# Reading the interface between a minibinder and guanylate kinase

The starting design is an 85-residue minibinder with three helices. It sits against bacterial guanylate kinase mainly through its second and third helices and the loop that joins them. All structures and binding effects described here are computed rather than measured.

Starting design: QELTPLEQAYKEKAELLKAIEEAQAKYGSEKIKELQAEFRKTWKQILESYLYMDYVSDEDEAADAMADLLSDFREELRKILEELQ

Target: MKILQKQAPKIFLISGPSGVGKDSIVEEIRKIYTDFHFVITAVTRTKRNDEIDGKNHFFVTEDKFNEMIKNDELIEWSKVYKNYYGVPKNQIDKPISENRSVLIRVDVQGAEKIKSKIPSVITIFIKPENFDQIEKHLSSRGENSKEDINTRIGAAKREIELSKNFDYVITNQEGNIQLVIDKVKDIIVKNLEI

Here is the predicted structure of the unmutated complex.
């Protein structure tokens, strides 16, 4: 009998700014939780050379994306300038029907939309250590417009405010990604009652 | 020493804004004024959507969006200037 170990599948969502190691955290969790389904988003932007269709994203045309919207195949989607991105419903529904837990990597706006539609989703925000490093980073990358820097800081403040509604908030201390990974594992164990 | 895609985008932003300002000073056109306003609005939207999230991996996506924006607005400015000349 192996049923004592198996729990109802859960939906985990990780959000946070790029550069806090979010991708590295997800890749390590993938190695540990091999039976989880890691959501693959649909995007309309051009695939980069180091990306693989069906693994990093589903790279679709704008016409196909609009068809997915019309057919209600996306749980969440957005448009930024010329590009669309979205979460296909089957990336959640199918693994859950197969008794597999799901992990979603998404921005804060997507997290808010998904939580509103699936209140049982377990949300995890990876928080940067401080805003001074954001400002310093922007300056070092050649962004020297005061207006642009203020826009970025304002967006960061909105994201942090929204993170207060997350079930879990983990601060990423730069250079110590393993502690963040360990805390994510603890959250998974707690919510799966392993 | 080649510029990163993001550094290139900021260089091209500065060049485009200078060209728009020079054109506005010369012609005083409502179309140029509207173009400048729309560029600033759209640039801000990209910053809010991509670059807050991007310390590393999303930077190329932001730069791609910026490059597309810059190409579109350069072409629109060119069309407006042809009409004014």

Along binder helix 2, Thr42 and Ile46 rest on target Tyr81, while Leu47, Leu51 and Tyr52 lie along the target helix bearing Asp148, Thr151, Arg152, Ala155 and Glu159. Binder Arg40 and Glu48 form salt bridges with Glu147 and Arg158 of that target helix. Binder helix 3 offers acidic side chains to target Arg45, Arg48, Lys82 and Arg141.

Each mutant is made from, and compared with, the parent sequence, meaning the best design so far. All mutations are in the binder, and residues belong to the binder unless marked as the target's.

## Tyr52Thr and Met53Gly

Problem: Tyr52 ends helix 2 against target Ala155 and Glu159, and Met53, in the loop, grazes target Lys22 and Asp107. What happens when both shrink?

Solution: The pair is predicted to stabilize the complex, and this mutant becomes the parent sequence. The binder shifts, with Thr52 still against target Glu159 and Gly53 lightly meeting target Gly16, Pro17 and Ser18. Gln45 gains a hydrogen bond to the backbone of target Lys79. Less bulk may let the binder settle better, though neither mutation can be credited alone.

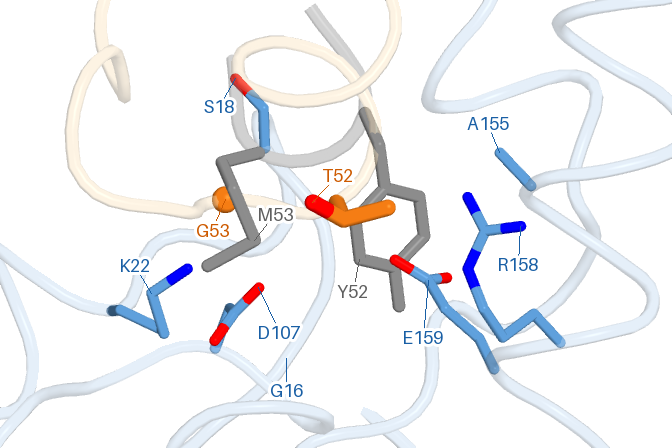
Tyr52Thr and Met53Gly with the old binder laid onto the new pose, showing old side chains in gray, new ones in orange and target residues, including Ser18, Asp107 and Glu159, in blue. Throughout, dashed lines are the polar contacts of just the one model drawn; only those that persist from model to model count as bonds in the text.

## Thr52Asn and Leu69Trp

Problem: Thr52 touches target Glu159, and Leu69 in helix 3 leans on target Tyr81. How do an amide and a large ring fare here?

Solution: They are predicted to destabilize the complex severely and are dropped. The mutant cannot be placed reliably, so its contacts are unknown. Tryptophan may crowd target Tyr81, but either mutation could be responsible.

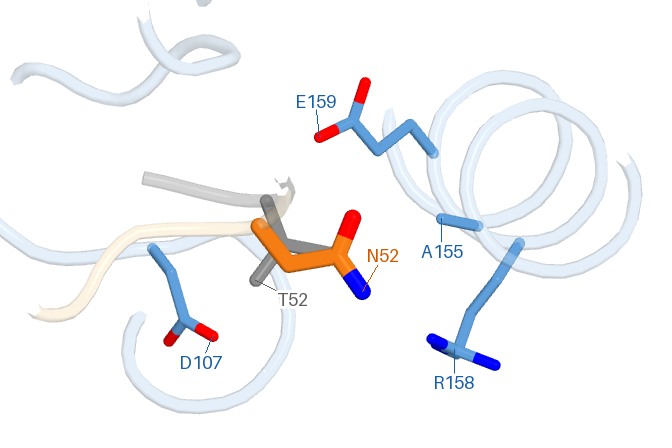
Thr52Asn, laid onto the earlier design's pose, near target Asp107 and Glu159.

## Lys44Gln and Leu51Glu

Problem: In helix 2, Lys44 touches target Thr151. Leu51 contacts target Leu138, Thr151 and Arg152, and its backbone hydrogen bonds to that of target Ser18. What follows from removing a positive charge and adding a negative one?

Solution: Predicted stability hardly moves, and the parent sequence stays. Gln44 still meets target Thr151, while Glu51 adds hydrogen bonding to target Ser18 and a salt bridge to target Arg152. The cost of stripping water from a carboxylate may cancel these gains.

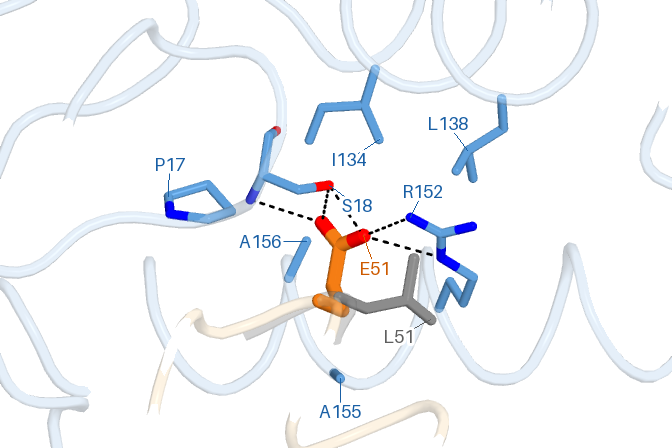
Leu51Glu among target Ser18, Leu138 and Arg152.

## Tyr10Phe and Asp64Trp

Problem: Tyr10 in helix 1 rests on target Glu143, and Asp64 in helix 3 just reaches target Arg48. What if the first loses its hydroxyl and the second becomes aromatic?

Solution: This mutant is predicted to stabilize the complex and is carried forward. Phe10 now meets target Leu138, and Trp64 lies against target Arg48. Phenylalanine suits a nonpolar neighbour, and an indole can stack on arginine, so either change might contribute.

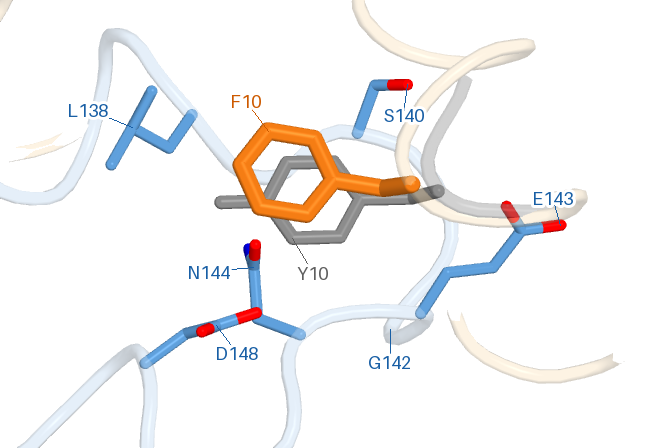
Tyr10Phe near target Leu138 and Glu143.

## Thr52Phe and Asp68Glu

Problem: Thr52 now hydrogen bonds to target Asp107 and touches target Glu159, while Asp68 in helix 3 brushes target Tyr81. What does enlarging both do?

Solution: The combination is predicted to destabilize the complex, so it is set aside. Phe52 lies on target Ala155 and Arg158, and Glu68 on target Tyr81. A likely cost is the hydrogen bond to target Asp107, which a phenyl ring cannot supply.

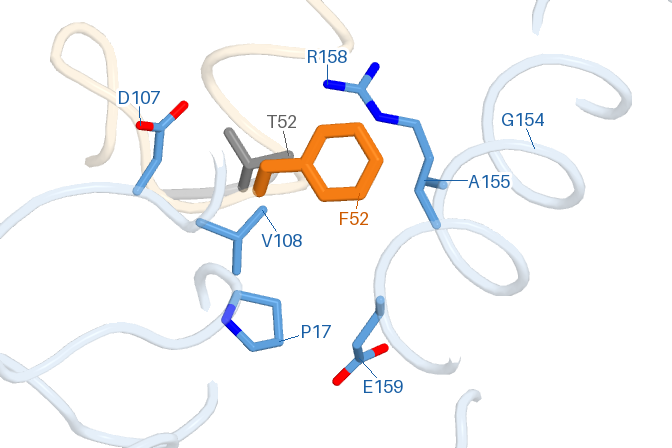
Thr52Phe with target Asp107, Ala155 and Arg158.

## Asp54Gly

Problem: Asp54, in the binder loop, sits against target Asp107, another acid. What is the effect of removing its side chain?

Solution: Removal is predicted to stabilize the complex, and Gly54 joins the parent sequence. Glycine makes only faint contact with target Asp107, and Tyr55 loses its contact with target Thr41. Relief of repulsion between the negative charges probably outweighs the lost packing.

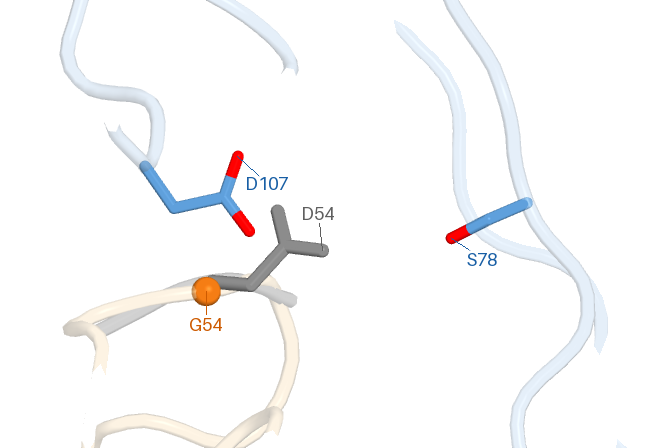
Asp54Gly beside target Ser78 and Asp107.

## Arg40Pro and Leu47Arg

Problem: Arg40 forms a salt bridge with target Glu147, and Leu47 nestles against target Asp148 and Thr151. How does helix 2 take proline and arginine at these sites?

Solution: The mutations are predicted to destabilize the complex greatly, and neither is kept. Pro40 has no lasting target contact, Arg47 meets target Leu138 and Thr151, and the hydrogen bonds from Lys13 to target Ser145 and from Trp43 to target Asp148 disappear. Proline may distort the helix, and arginine may bury a charge where leucine fitted.

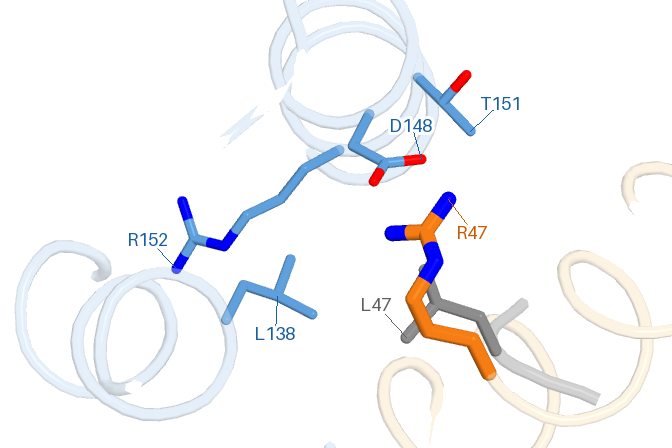
Leu47Arg among target Leu138, Asp148 and Thr151.

## Glu7Asn

Problem: Glu7 in helix 1 skims target Ser140. Does a shorter, neutral side chain matter?

Solution: The complex is predicted to be about as stable as before, so Glu7 stays. Asn7 makes no persistent contact, suggesting that this edge position has little to lose.

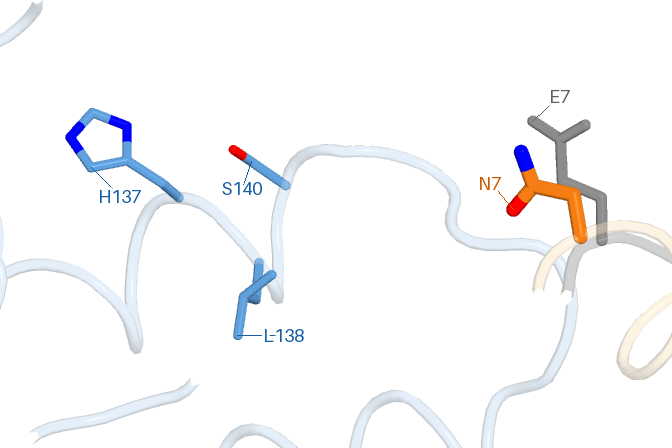
Glu7Asn near target His137, Leu138 and Ser140.

## Glu7Gln

Problem: What if Glu7, at the fringe of target Ser140, loses its charge but keeps its length?

Solution: No appreciable change in stability is predicted, and the parent sequence stands. Gln7 reaches target Arg141, while the Ser57 backbone loses a hydrogen bond to target Ser18. Together, the two amides suggest that charge at position 7 matters little.

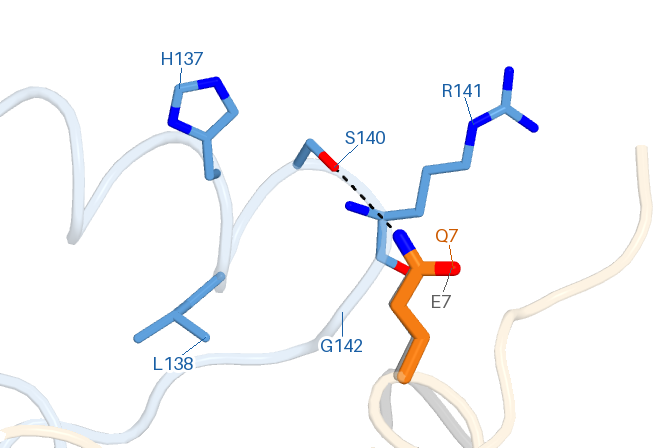
Glu7Gln near target Ser140 and Arg141.

## Asp68Gly and Asp72Ala

Problem: Both helix 3 aspartates form salt bridges with target Lys82, and Asp72 also hydrogen bonds to target Tyr81. What comes of trimming them?

Solution: Trimming is predicted to destabilize the complex, so both acids remain. Gly68 and Ala72 merely graze target Tyr81. The lost polar bonds are the likely cause, and glycine may also loosen the helix.

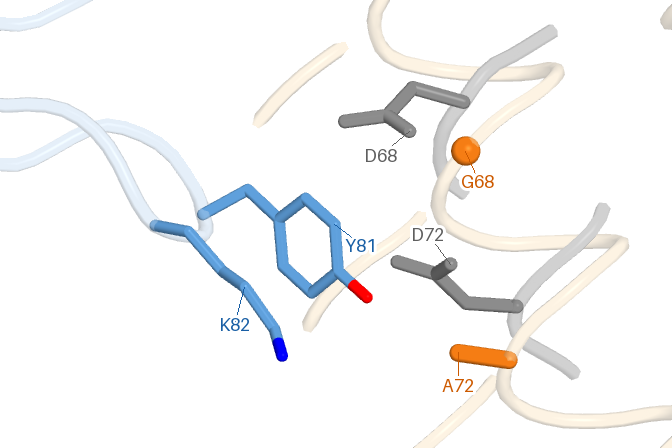
Asp68Gly and Asp72Ala with target Tyr81 and Lys82.

## Phe73Met

Problem: Phe73 in helix 3 has only glancing contact with target Tyr81. How does a flexible nonpolar chain compare?

Solution: Methionine is predicted to leave stability much the same and is not adopted. It meets target Tyr81 just as lightly, so the ring at position 73 seems dispensable.

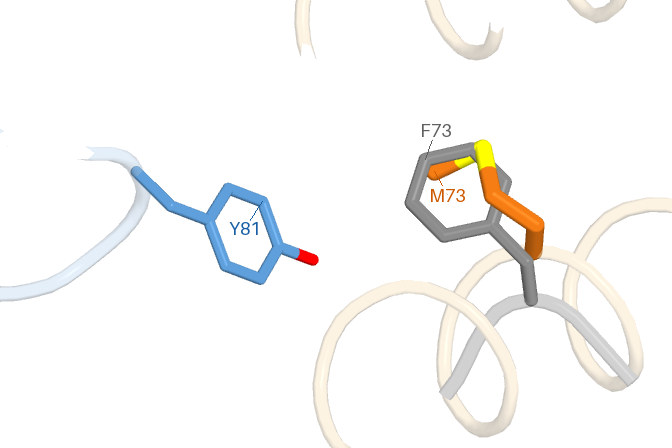
Phe73Met beside target Tyr81.

## Asp68Glu

Problem: Asp68 pairs with target Lys82. What does lengthening this acid do on its own?

Solution: The predicted effect is negligible, and Asp68 stays. Glu68 trades the salt bridge for contact with target Tyr81, perhaps an even exchange. This points to Thr52Phe as the harmful half of the earlier pair, although the parent sequence has since changed.

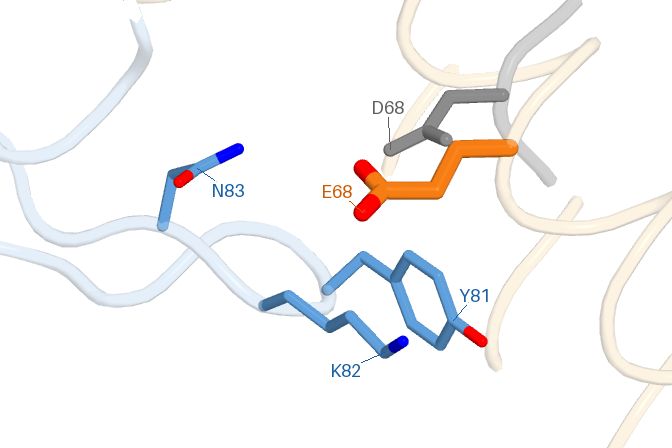
Asp68Glu with target Tyr81, Lys82 and Asn83.

## Leu3Ile and Phe73Leu

Problem: Leu3, in the N-terminal loop, has no regular target partner, and Phe73 brushes target Tyr81. What do these nonpolar swaps change?

Solution: They are predicted neither to stabilize nor to destabilize the complex, and are left behind. Neither new residue holds a target contact, which fits a peripheral role for both.

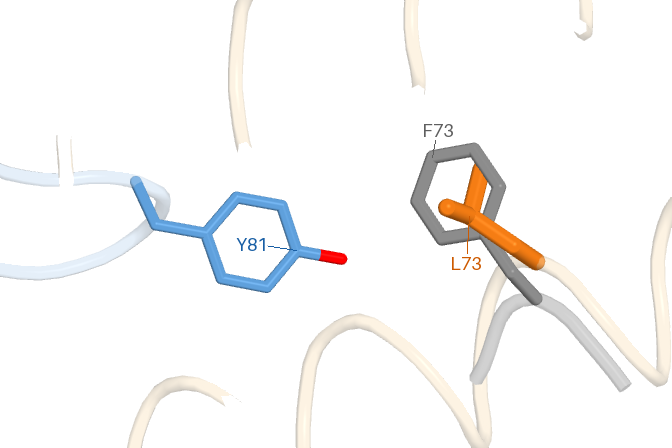
Phe73Leu near target Tyr81.

## Trp64Ala

Problem: Trp64 lies against target Arg48. What happens when only a methyl group remains?

Solution: Predicted stability is essentially unchanged, and the parent sequence keeps Trp64. Ala64 loses the contact, so the ring appears to add little. The earlier gain may instead reflect Tyr10Phe or the removal of Asp64.

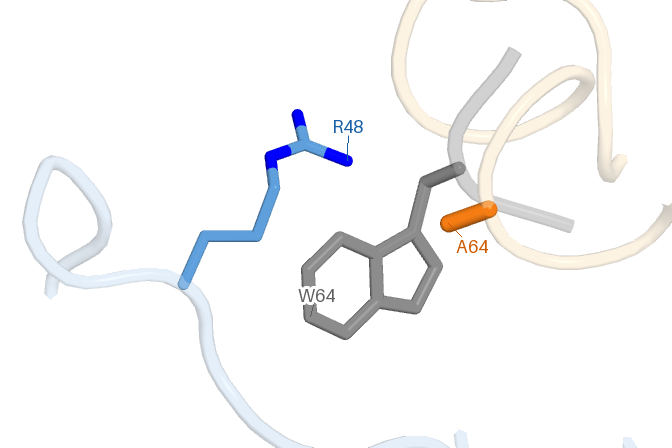
Trp64Ala beside target Arg48.

## Ser49Val and Tyr55Arg

Problem: Ser49 in helix 2 touches target Val80. Tyr55, in the loop, hydrogen bonds to target Glu76 and fits against target Ser78, Tyr85 and Gly86. How do valine and arginine compare?

Solution: This mutant is predicted to destabilize the complex strongly and is discarded. The binder shifts and Val49 leaves target Val80. Arg55 forms a salt bridge with target Glu76 but lacks tyrosine's hydrogen bonds and its contact with target Gly86. Charge pairing may be a poor substitute for the ring's fit, though branched valine could also disturb the helix.

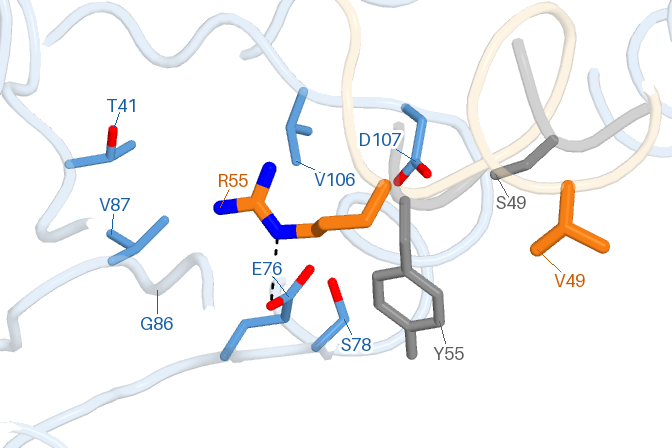
Ser49Val and Tyr55Arg, with the old binder laid onto the new pose, near target Glu76, Ser78 and Gly86.

## Leu3Ile

Problem: Leu3 makes no sustained target contact. What does its isomer do alone?

Solution: Stability is predicted to stay level, so Leu3 remains. Ile3 is equally unengaged, which probably explains the indifference.

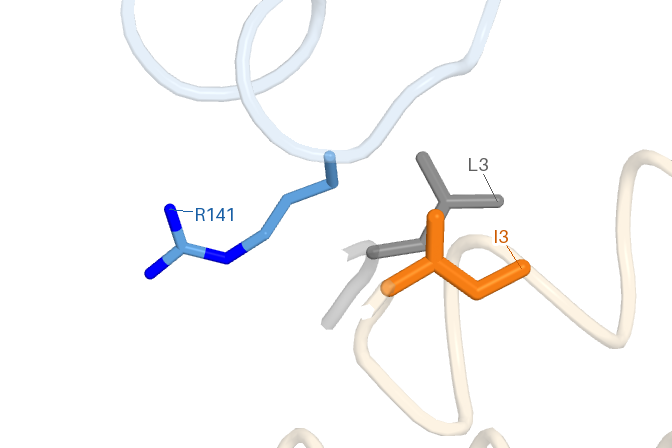
Leu3Ile with target Arg141.

## Thr42Tyr

Problem: Thr42 in helix 2 rests on target Tyr81. What does an aromatic side chain do here?

Solution: Tyrosine is predicted to stabilize the complex and is kept. Tyr42 contacts the same target residue, while hydrogen bonds from Gln45 to target Lys79 and from Ser57 to target Ser18 are lost. Broader contact between the rings is a plausible reason, though the contacts alone do not establish it.

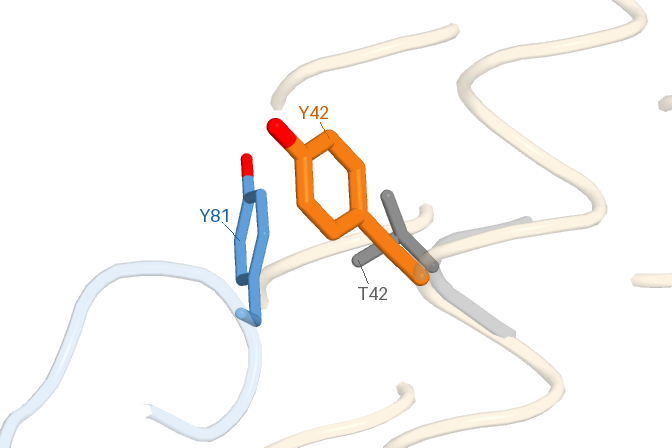
Thr42Tyr beside target Tyr81.

## Tyr10Phe, Thr42Tyr, Tyr52Thr, Met53Gly, Asp54Gly and Asp64Trp together

The best design overall carries these mutations, which together are predicted to stabilize the complex greatly relative to the start.

Final design: QELTPLEQAFKEKAELLKAIEEAQAKYGSEKIKELQAEFRKYWKQILESYLTGGYVSDEDEAAWAMADLLSDFREELRKILEELQ

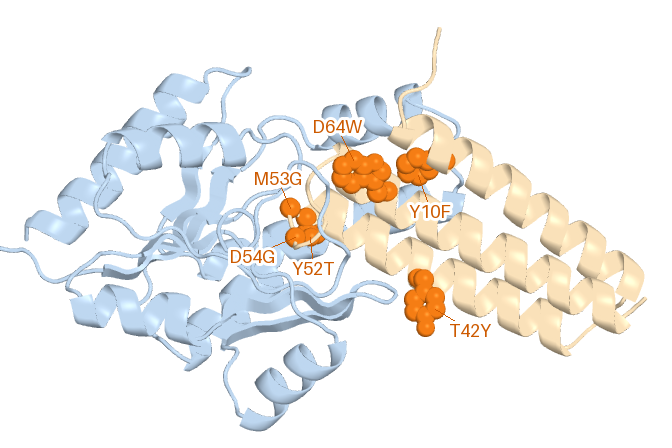
The whole final complex, with the target in pale blue, the binder in pale orange and side chains that differ from the start as orange spheres.

## What this target wants from a binder

The predictions favor surrounding target Tyr81 with an aromatic residue at binder position 42, nonpolar Ile46 and Leu69, and acids at 68 and 72 that can reach target Lys82. Along helix 2, they favor keeping Arg40 opposite target Glu147 and Leu47 against target Asp148 and Thr151.

Around the binder loop, they favor threonine at 52, able to hydrogen bond to target Asp107, glycines at 53 and 54, and Tyr55 against the target's strands. Several of these preferences rest on paired mutations or on contacts alone, so the evidence is cleanest at 42 and 54. Phe10 may help, while positions 3, 7, 64 and 73 tolerate substitution.

The modelled results argue against an acid facing target Asp107 and, less directly, against proline within helix 2, a positive charge at 47, arginine at 55 and bulky rings at 52 or 69.